# Side-chain substitutions in a nanobody against the PI3Kγ C2 domain

A protein surface rich in glutamines and charged residues is well solvated, and a binder must compensate for the water it displaces. This was the problem at a site on the C2 domain of human phosphatidylinositol 4,5-bisphosphate 3-kinase catalytic subunit gamma (PI3Kγ), whose strands and loops mixed such residues with nonpolar ones. All structures and binding effects described here were predicted by computation, and none was measured.

Target sequence: CDRKFRVKIRGIDIPVLPRNTDLTVFVEANIQHGQQVLCQRRTSPKPFTEEVLWNVWLEFSIKIKDLPKGALLNLQIYCGKAPALSSKASAESPSSESKGKVQLLYYVNLLLIDHRFLLRRGEYVLHMWQISGKGEDQGSFNADKLTSATNPDKENSMSISILLD

Starting nanobody (VHH) sequence: DVQLVESGGGLVQAGGSLRLSCAASGFTSDSGFQYWGRQAPGKGREWVSGITLLVGTTYYASSVKGRFTISRDNAKNTLYLQMNNLKPEDTALYYCATVRFLPGPLLRKKTYWGQGTQVTVSS

Co-folded model of the target and the binder:
Amino acid sequence: CDRKFRVKIRGIDIPVLPRNTDLTVFVEANIQHGQQVLCQRRTSPKPFTEEVLWNVWLEFSIKIKDLPKGALLNLQIYCGKAPALSSKASAESPSSESKGKVQLLYYVNLLLIDHRFLLRRGEYVLHMWQISGKGEDQGSFNADKLTSATNPDKENSMSISILLD
Amino acid sequence: DVQLVESGGGLVQAGGSLRLSCAASGFTSDSGFQYWGRQAPGKGREWVSGITLLVGTTYYASSVKGRFTISRDNAKNTLYLQMNNLKPEDTALYYCATVRFLPGPLLRKKTYWGQGTQVTVSS
Repeated sequence: CDRKFRVKIRGIDIPVLPRNTDLTVFVEANIQHGQQVLCQRRTSPKPFTEEVLWNVWLEFSIKIKDLPKGALLNLQIYCGKAPALSSKASAESPSSESKGKVQLLYYVNLLLIDHRFLLRRGEYVLHMWQISGKGEDQGSFNADKLTSATNPDKENSMSISILLD
Repeated sequence: DVQLVESGGGLVQAGGSLRLSCAASGFTSDSGFQYWGRQAPGKGREWVSGITLLVGTTYYASSVKGRFTISRDNAKNTLYLQMNNLKPEDTALYYCATVRFLPGPLLRKKTYWGQGTQVTVSS
């Protein structure tokens, strides 16, 4: 297909909201292969509530035909405090320093080309891994094992709803 | 470079309390987290409790929940672990760690560990 890859970020749903209710939240979506980011997109920030809806297509600069075997859709949830205190530093270049104003809370990977060599399509509700440090202490994380299916704590974790067409 | 120094360990009777401190210096990021781990002699490391740096969400291993409380003083850049109702099985070298998240699609991390402080709980 000659079409650019895109994902619709419908929204997120979390069973128990963090106590600090004066937070904003956004989704960062990455297409990755091995250790490389091929393309990155983000939603706008919104107030962090138990359900947050964007219903927005994130269009990547990569065409579907150019997706490598083993490409992952990596989804990350960041929150920050409102009002945005980082507005005083908003003139900076796009660097990792801007992420110092936000906190990564949840993440999940989805392999874009399945075991049958077909591009994944349809609606997905993915159970995200929560940042806690638990797995860090006991060994290495493998990025391809950080999927919804391998999440041991699905009941207490945030879910993200996406559409792939 | 990030440097972590633990203190507050010692010998205590079962049922007693201790408060551990972890003073951090050097460059740190608001997008990471800190945690306490422990290692008893001849055993692997065990994650005990964690806290996110920006929002302060706390997490506990089931073996310590209700007895241990993690907290942080942002002004002093110091992580604490309040340990109550200590048991002999809590005896271990307790260490703190700081995890920074690096830019990129993989959850790439750089972890810094302290040297640890010994906690010994006698029966």

Numbering ran sequentially along each chain, without an antibody scheme. Each design was compared with its parent, the best design at that point. Residues are the binder's unless assigned to the target.

## p.Ser31Tyr, p.Tyr35Asn and p.Tyr59Gln

Relative to the parent, predicted binding was essentially unchanged. Tyr31 lay against target Lys101 and Gln103, replacing a backbone hydrogen bond to the latter. Asn35 traded contact with target Asp137 for a hydrogen bond to the backbone of target Gly133, while Gln59 only grazed the surface that tyrosine had covered. Gains and losses may have cancelled in the shifted pose, and the parent was retained.

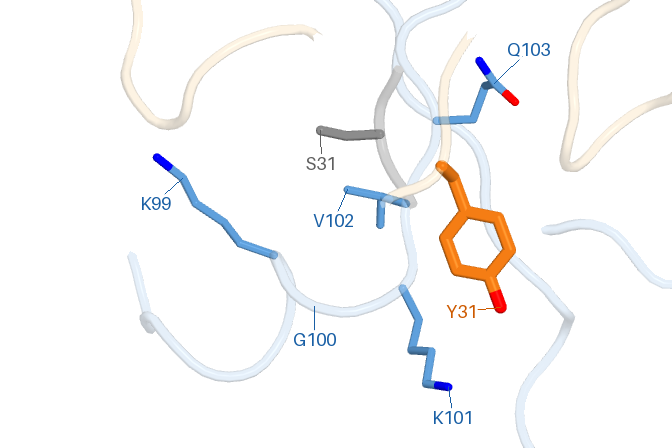
p.Ser31Tyr near target Lys101 and Gln103, with the old side chain gray, the new one orange and target residues blue. These views use one predicted model apiece and draw its polar contacts as dashes; some don't hold up in repeat predictions, and the text doesn't count them.

## p.Thr52Tyr, p.Phe101Leu and p.Lys109Arg

These substitutions were roughly neutral for modelled binding and were not kept. In the parent, Thr52 contacted target Gln103, Phe101 rested on target Leu104 and Ile131, and Lys109 formed a salt bridge with target Glu136. The new complex could not be placed reliably, so contacts did not explain the result.

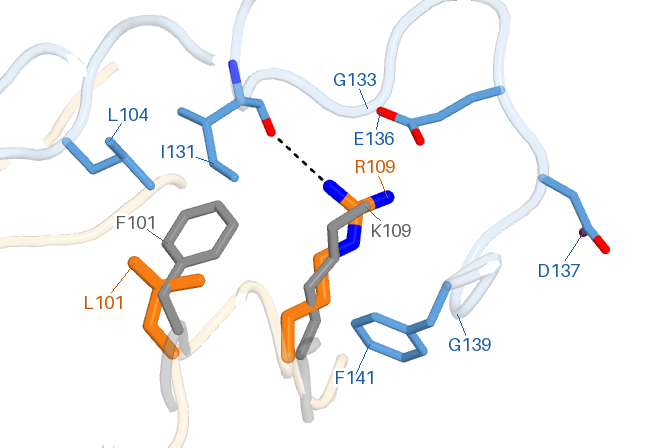
p.Lys109Arg and p.Phe101Leu with target Leu104, Ile131 and Glu136.

## p.Pro105Gly and p.Thr111Glu

This pair was predicted to tighten binding and was carried forward. In CDR3, Pro105 had leaned on target Val37, whereas Gly105 lightly touched target Glu28 and Gln76. Position 111 remained marginal, but Leu106 gained contacts with target Tyr107 and Phe141. Removing the proline ring may have let the loop settle against the strands, although neither substitution was tested alone.

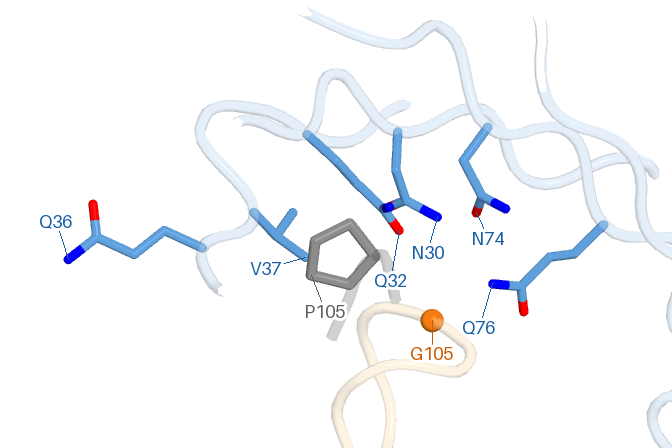
p.Pro105Gly with target Gln32, Val37 and Gln76.

## p.Leu106Thr and p.Arg108Trp

Computed binding deteriorated, and the parent stood. Leu106 had engaged the rings of target Tyr107 and Phe141, while Arg108 had scarcely reached target Val37. No dependable pose emerged, leaving both lost hydrophobic contact and added tryptophan bulk as possible causes.

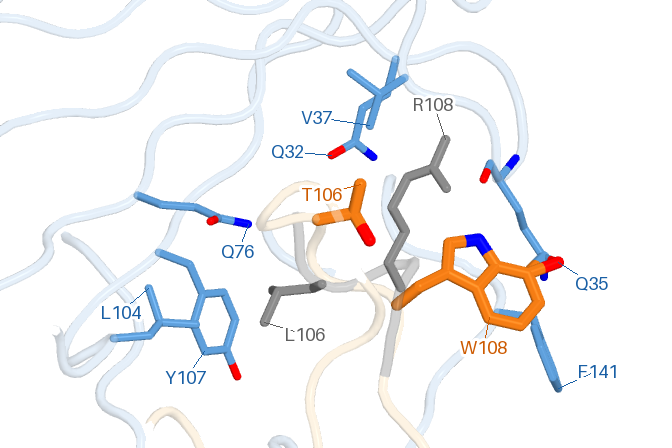
p.Leu106Thr and p.Arg108Trp with target Val37, Tyr107 and Phe141.

## p.Gly50Gln

This substitution hurt predicted binding and was discarded. Gly50, in CDR2, had sat just within reach of target Ser132. The new geometry was uncertain, but there may have been too little room for a glutamine side chain.

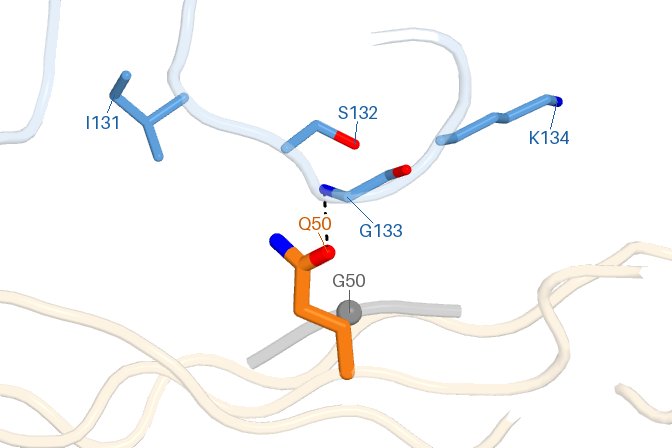
p.Gly50Gln with target Ile131 to Lys134.

## p.Val99Ile, p.Phe101Tyr and p.Leu107Ile

The design was expected to bind about as tightly as the parent, which was retained. Tyr101 preserved ring contacts with target Leu104 and Ile131 and added a hydrogen bond to target Glu136, which Ile99 now brushed. Ile107 exchanged target Gln32 for Ala143. Elsewhere, Phe33 and Trp47 lost contact with target Gly133, and Glu111 approached the like charge of target Asp137, possibly offsetting the gains.

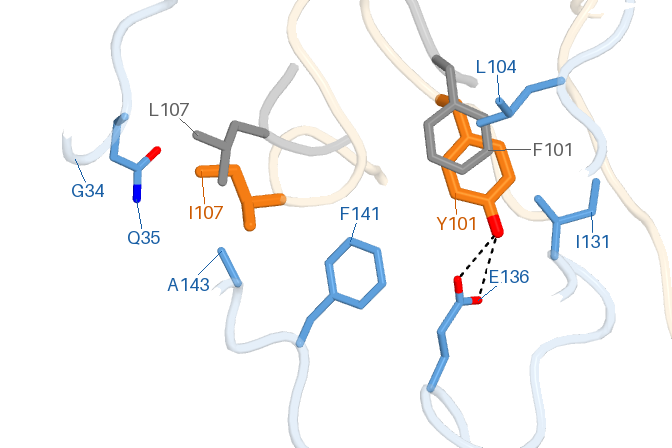
p.Leu107Ile and p.Phe101Tyr with target Gln35, Ile131, Glu136 and Ala143.

## p.Ser31Thr and p.Phe101Tyr

Predicted binding improved, and this design became the parent. Ser31, in CDR1, had bonded through its backbone to target Val102 and Gln103. In a shifted pose, Thr31 nestled against target Lys101 to Gln103 and hydrogen-bonded to the backbone of target Gly100 and Val102. Tyr101 kept the phenylalanine's contacts. Threonine's extra methyl group plausibly improved the fit, but its contribution was not isolated.

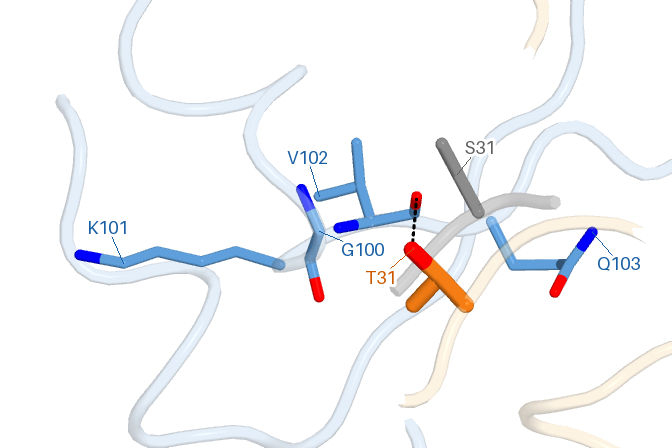
p.Ser31Thr with target Gly100 to Gln103, the old binder superposed on the new pose.

## p.Gly105Phe

This change severely impaired modelled binding and was rejected. Gly105 had skimmed a largely polar patch of strands, including target Glu28, Asn30 and Gln76. No reliable pose was obtained, but so close an approach probably could not accommodate an aromatic ring.

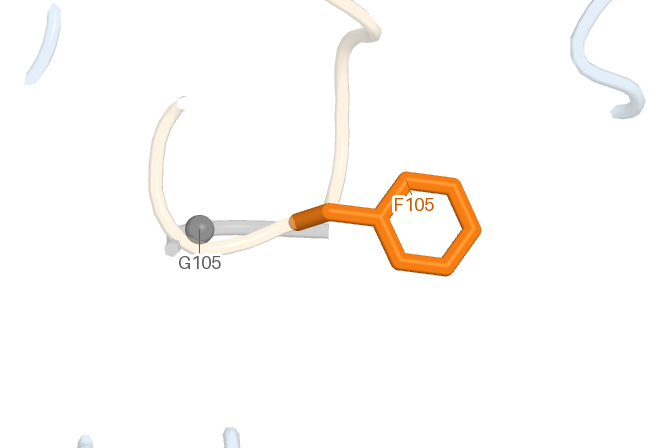
p.Gly105Phe, with the old binder superposed on the new pose and no target residue drawn.

## p.Tyr59Glu and p.Arg100Glu

The nanobody was predicted to hold the target much as before, so the parent remained. Glu59 gave up tyrosine's contacts with target Gln130 but formed a hydrogen bond to target Ser132 and a salt bridge with target Lys134. Nearby negative charge on target Asp153, and Thr31 contacts lost as the pose moved, may have cancelled the benefit. Neither residue at position 100 made lasting contact.

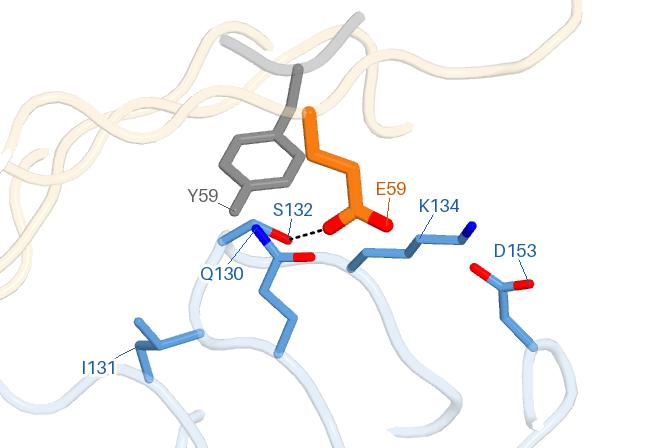
p.Tyr59Glu with target Ser132, Lys134 and Asp153.

## p.Tyr59Glu, p.Pro103Thr and p.Leu107Ile

Computed binding probably deteriorated, and the set was dropped. Glu59 again paired with target Lys134. Thr103, replacing a barely engaged proline, bonded to the backbone of target Ser96, and Ile107 extended its contacts from target Tyr107 to Gln76 and Leu104. However, Tyr59's interactions disappeared and Tyr101 left target Leu104. These mixed changes gave no clear explanation.

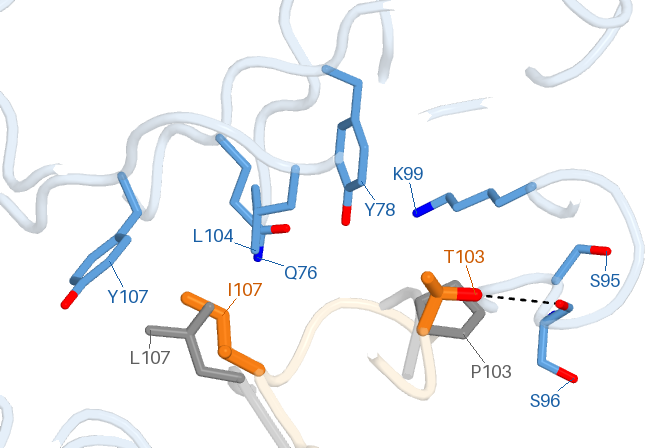
p.Leu107Ile and p.Pro103Thr with target Gln76, Ser96, Lys99 and Tyr107.

## p.Val99Ile, p.Leu102Ser and p.Leu107Ile

These substitutions helped predicted binding and were adopted. Ile99 reached target Gly133, where valine had made no stable contact, and Ile107 again spanned target Gln76, Leu104 and Tyr107. Position 102 stayed off the interface, but the Gly104 backbone gained a hydrogen bond to target Tyr78. Both isoleucines had appeared earlier without a net gain, suggesting that Ser102 or the surrounding sequence mattered.

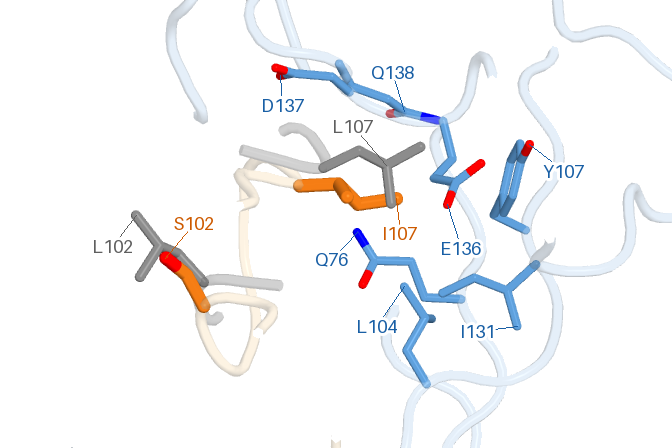
p.Leu107Ile and p.Leu102Ser with target Gln76, Leu104 and Tyr107.

## p.Pro103Glu and p.Leu106Arg

This design was expected to bind far less tightly and was set aside. Pro103 had contacted target Lys99, and Leu106 had lain against target Gln32, Gln35 and Val37. Burying charges at these positions could be costly, although no trustworthy pose was available to support this or to separate the two effects.

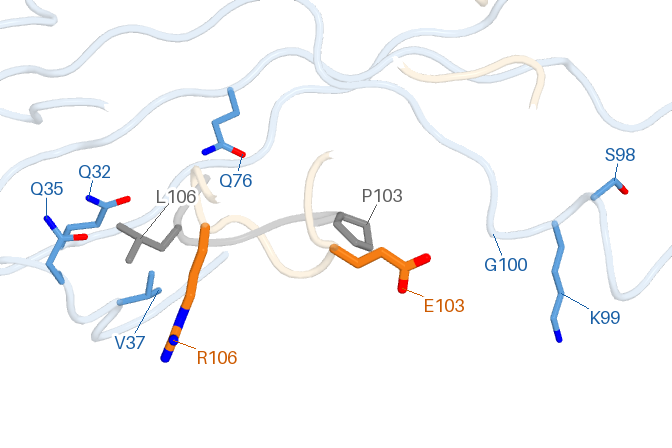
p.Leu106Arg and p.Pro103Glu with target Gln32, Val37 and Lys99.

## p.Pro103Phe

Modelled binding improved slightly, and the substitution was kept. Whereas proline had touched target Lys99, Phe103 settled among target Phe26, Arg42, Tyr78 and Val102. Aromatic, aliphatic and guanidinium groups all make suitable partners for a phenyl ring. Loss of the contact between Ile99 and target Gly133 may have limited the gain.

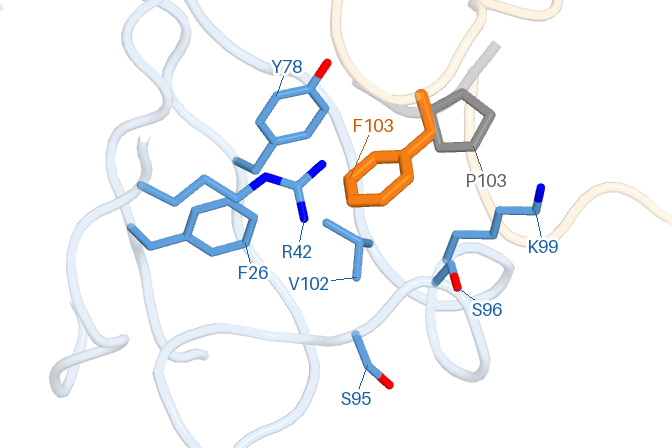
p.Pro103Phe with target Phe26, Arg42, Tyr78 and Val102.

## p.Asp30Asn, p.Leu54Gln and p.Gly105Thr

The combination greatly harmed predicted binding and was not retained. Asp30 had been peripheral, but Leu54 had covered target Gly80, Lys81 and Gln103, and the Gly105 backbone had bonded to target Glu28 and Gln76. The new pose was unresolved. Crowding at position 105 would agree with the phenylalanine result there, although a polar residue at position 54 could also have contributed.

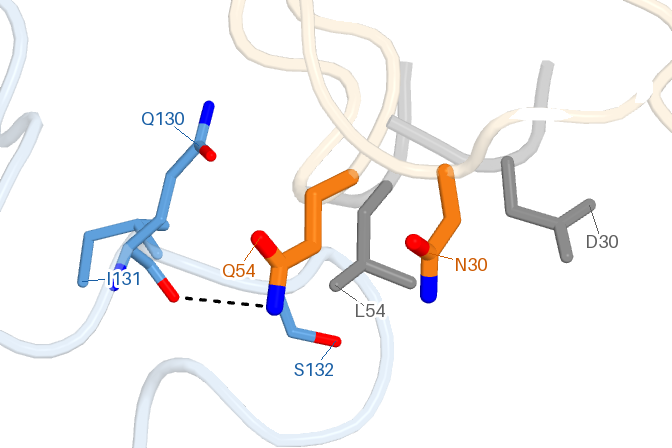
p.Leu54Gln and p.Asp30Asn with target Gln130 to Ser132, the old binder superposed on the new pose.

## p.Thr52Asn, p.Tyr59Glu and p.Arg100Glu

Together these were predicted to make the nanobody bind more tightly, and they were kept. Asn52 hydrogen-bonded to target Gln103, which threonine had only grazed. Glu59 left target Gln130 and barely reached target Lys134, while position 100 stayed unengaged. As the pose shifted, Leu54 gained target Leu23 and Cys79 but lost its backbone bond to target Gln103. The two glutamates had been neutral in an earlier parent, which pointed to Asn52 without isolating it.

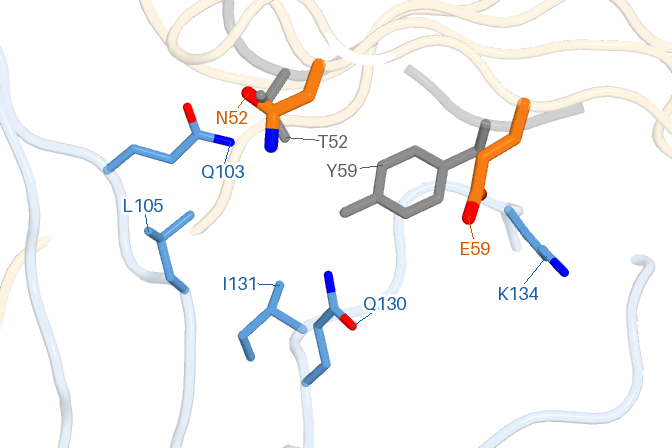
p.Thr52Asn and p.Tyr59Glu with target Gln103, Gln130 and Lys134.

## The resulting design and the site's preferences

The last design was the best overall, with predicted binding far better than at the start and a confidently modelled interface. It carried p.Ser31Thr, p.Thr52Asn, p.Tyr59Glu, p.Val99Ile, p.Arg100Glu, p.Phe101Tyr, p.Leu102Ser, p.Pro103Phe, p.Pro105Gly, p.Leu107Ile and p.Thr111Glu.

Final sequence: DVQLVESGGGLVQAGGSLRLSCAASGFTSDTGFQYWGRQAPGKGREWVSGINLLVGTTEYASSVKGRFTISRDNAKNTLYLQMNNLKPEDTALYYCATIEYSFGGLIRKKEYWGQGTQVTVSS

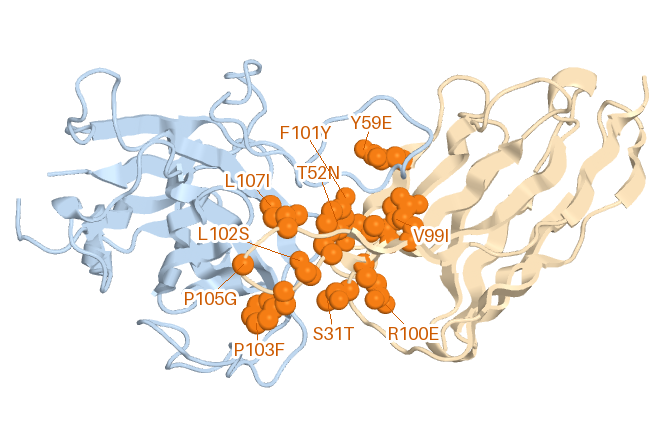
The final complex, with the target pale blue, the binder pale orange and side chains differing from the start as orange spheres.

The predictions favored a CDR3 that offered backbone to the polar strands, with Gly104 and Gly105 bonding to target Tyr78, Glu28 and Gln76. Hydrophobic side chains flanked these glycines: an aromatic ring at 103, the only individually demonstrated gain, and aliphatic residues at 106 and 107. Around target Gln103, the favored design combined small polar residues at 31 and 52, the Gly32 backbone and nonpolar Leu54. Phe33, Ile99 and Tyr101 supplied nonpolar cover for target Ile131 to Gly133.

The predictions argued most directly against enlarging Gly50 or Gly105. On evidence from combined substitutions only, they also disfavored polar or charged replacements for Leu54 and Leu106, and a negative charge at 103. A salt bridge from position 59 was not enough to improve computed binding.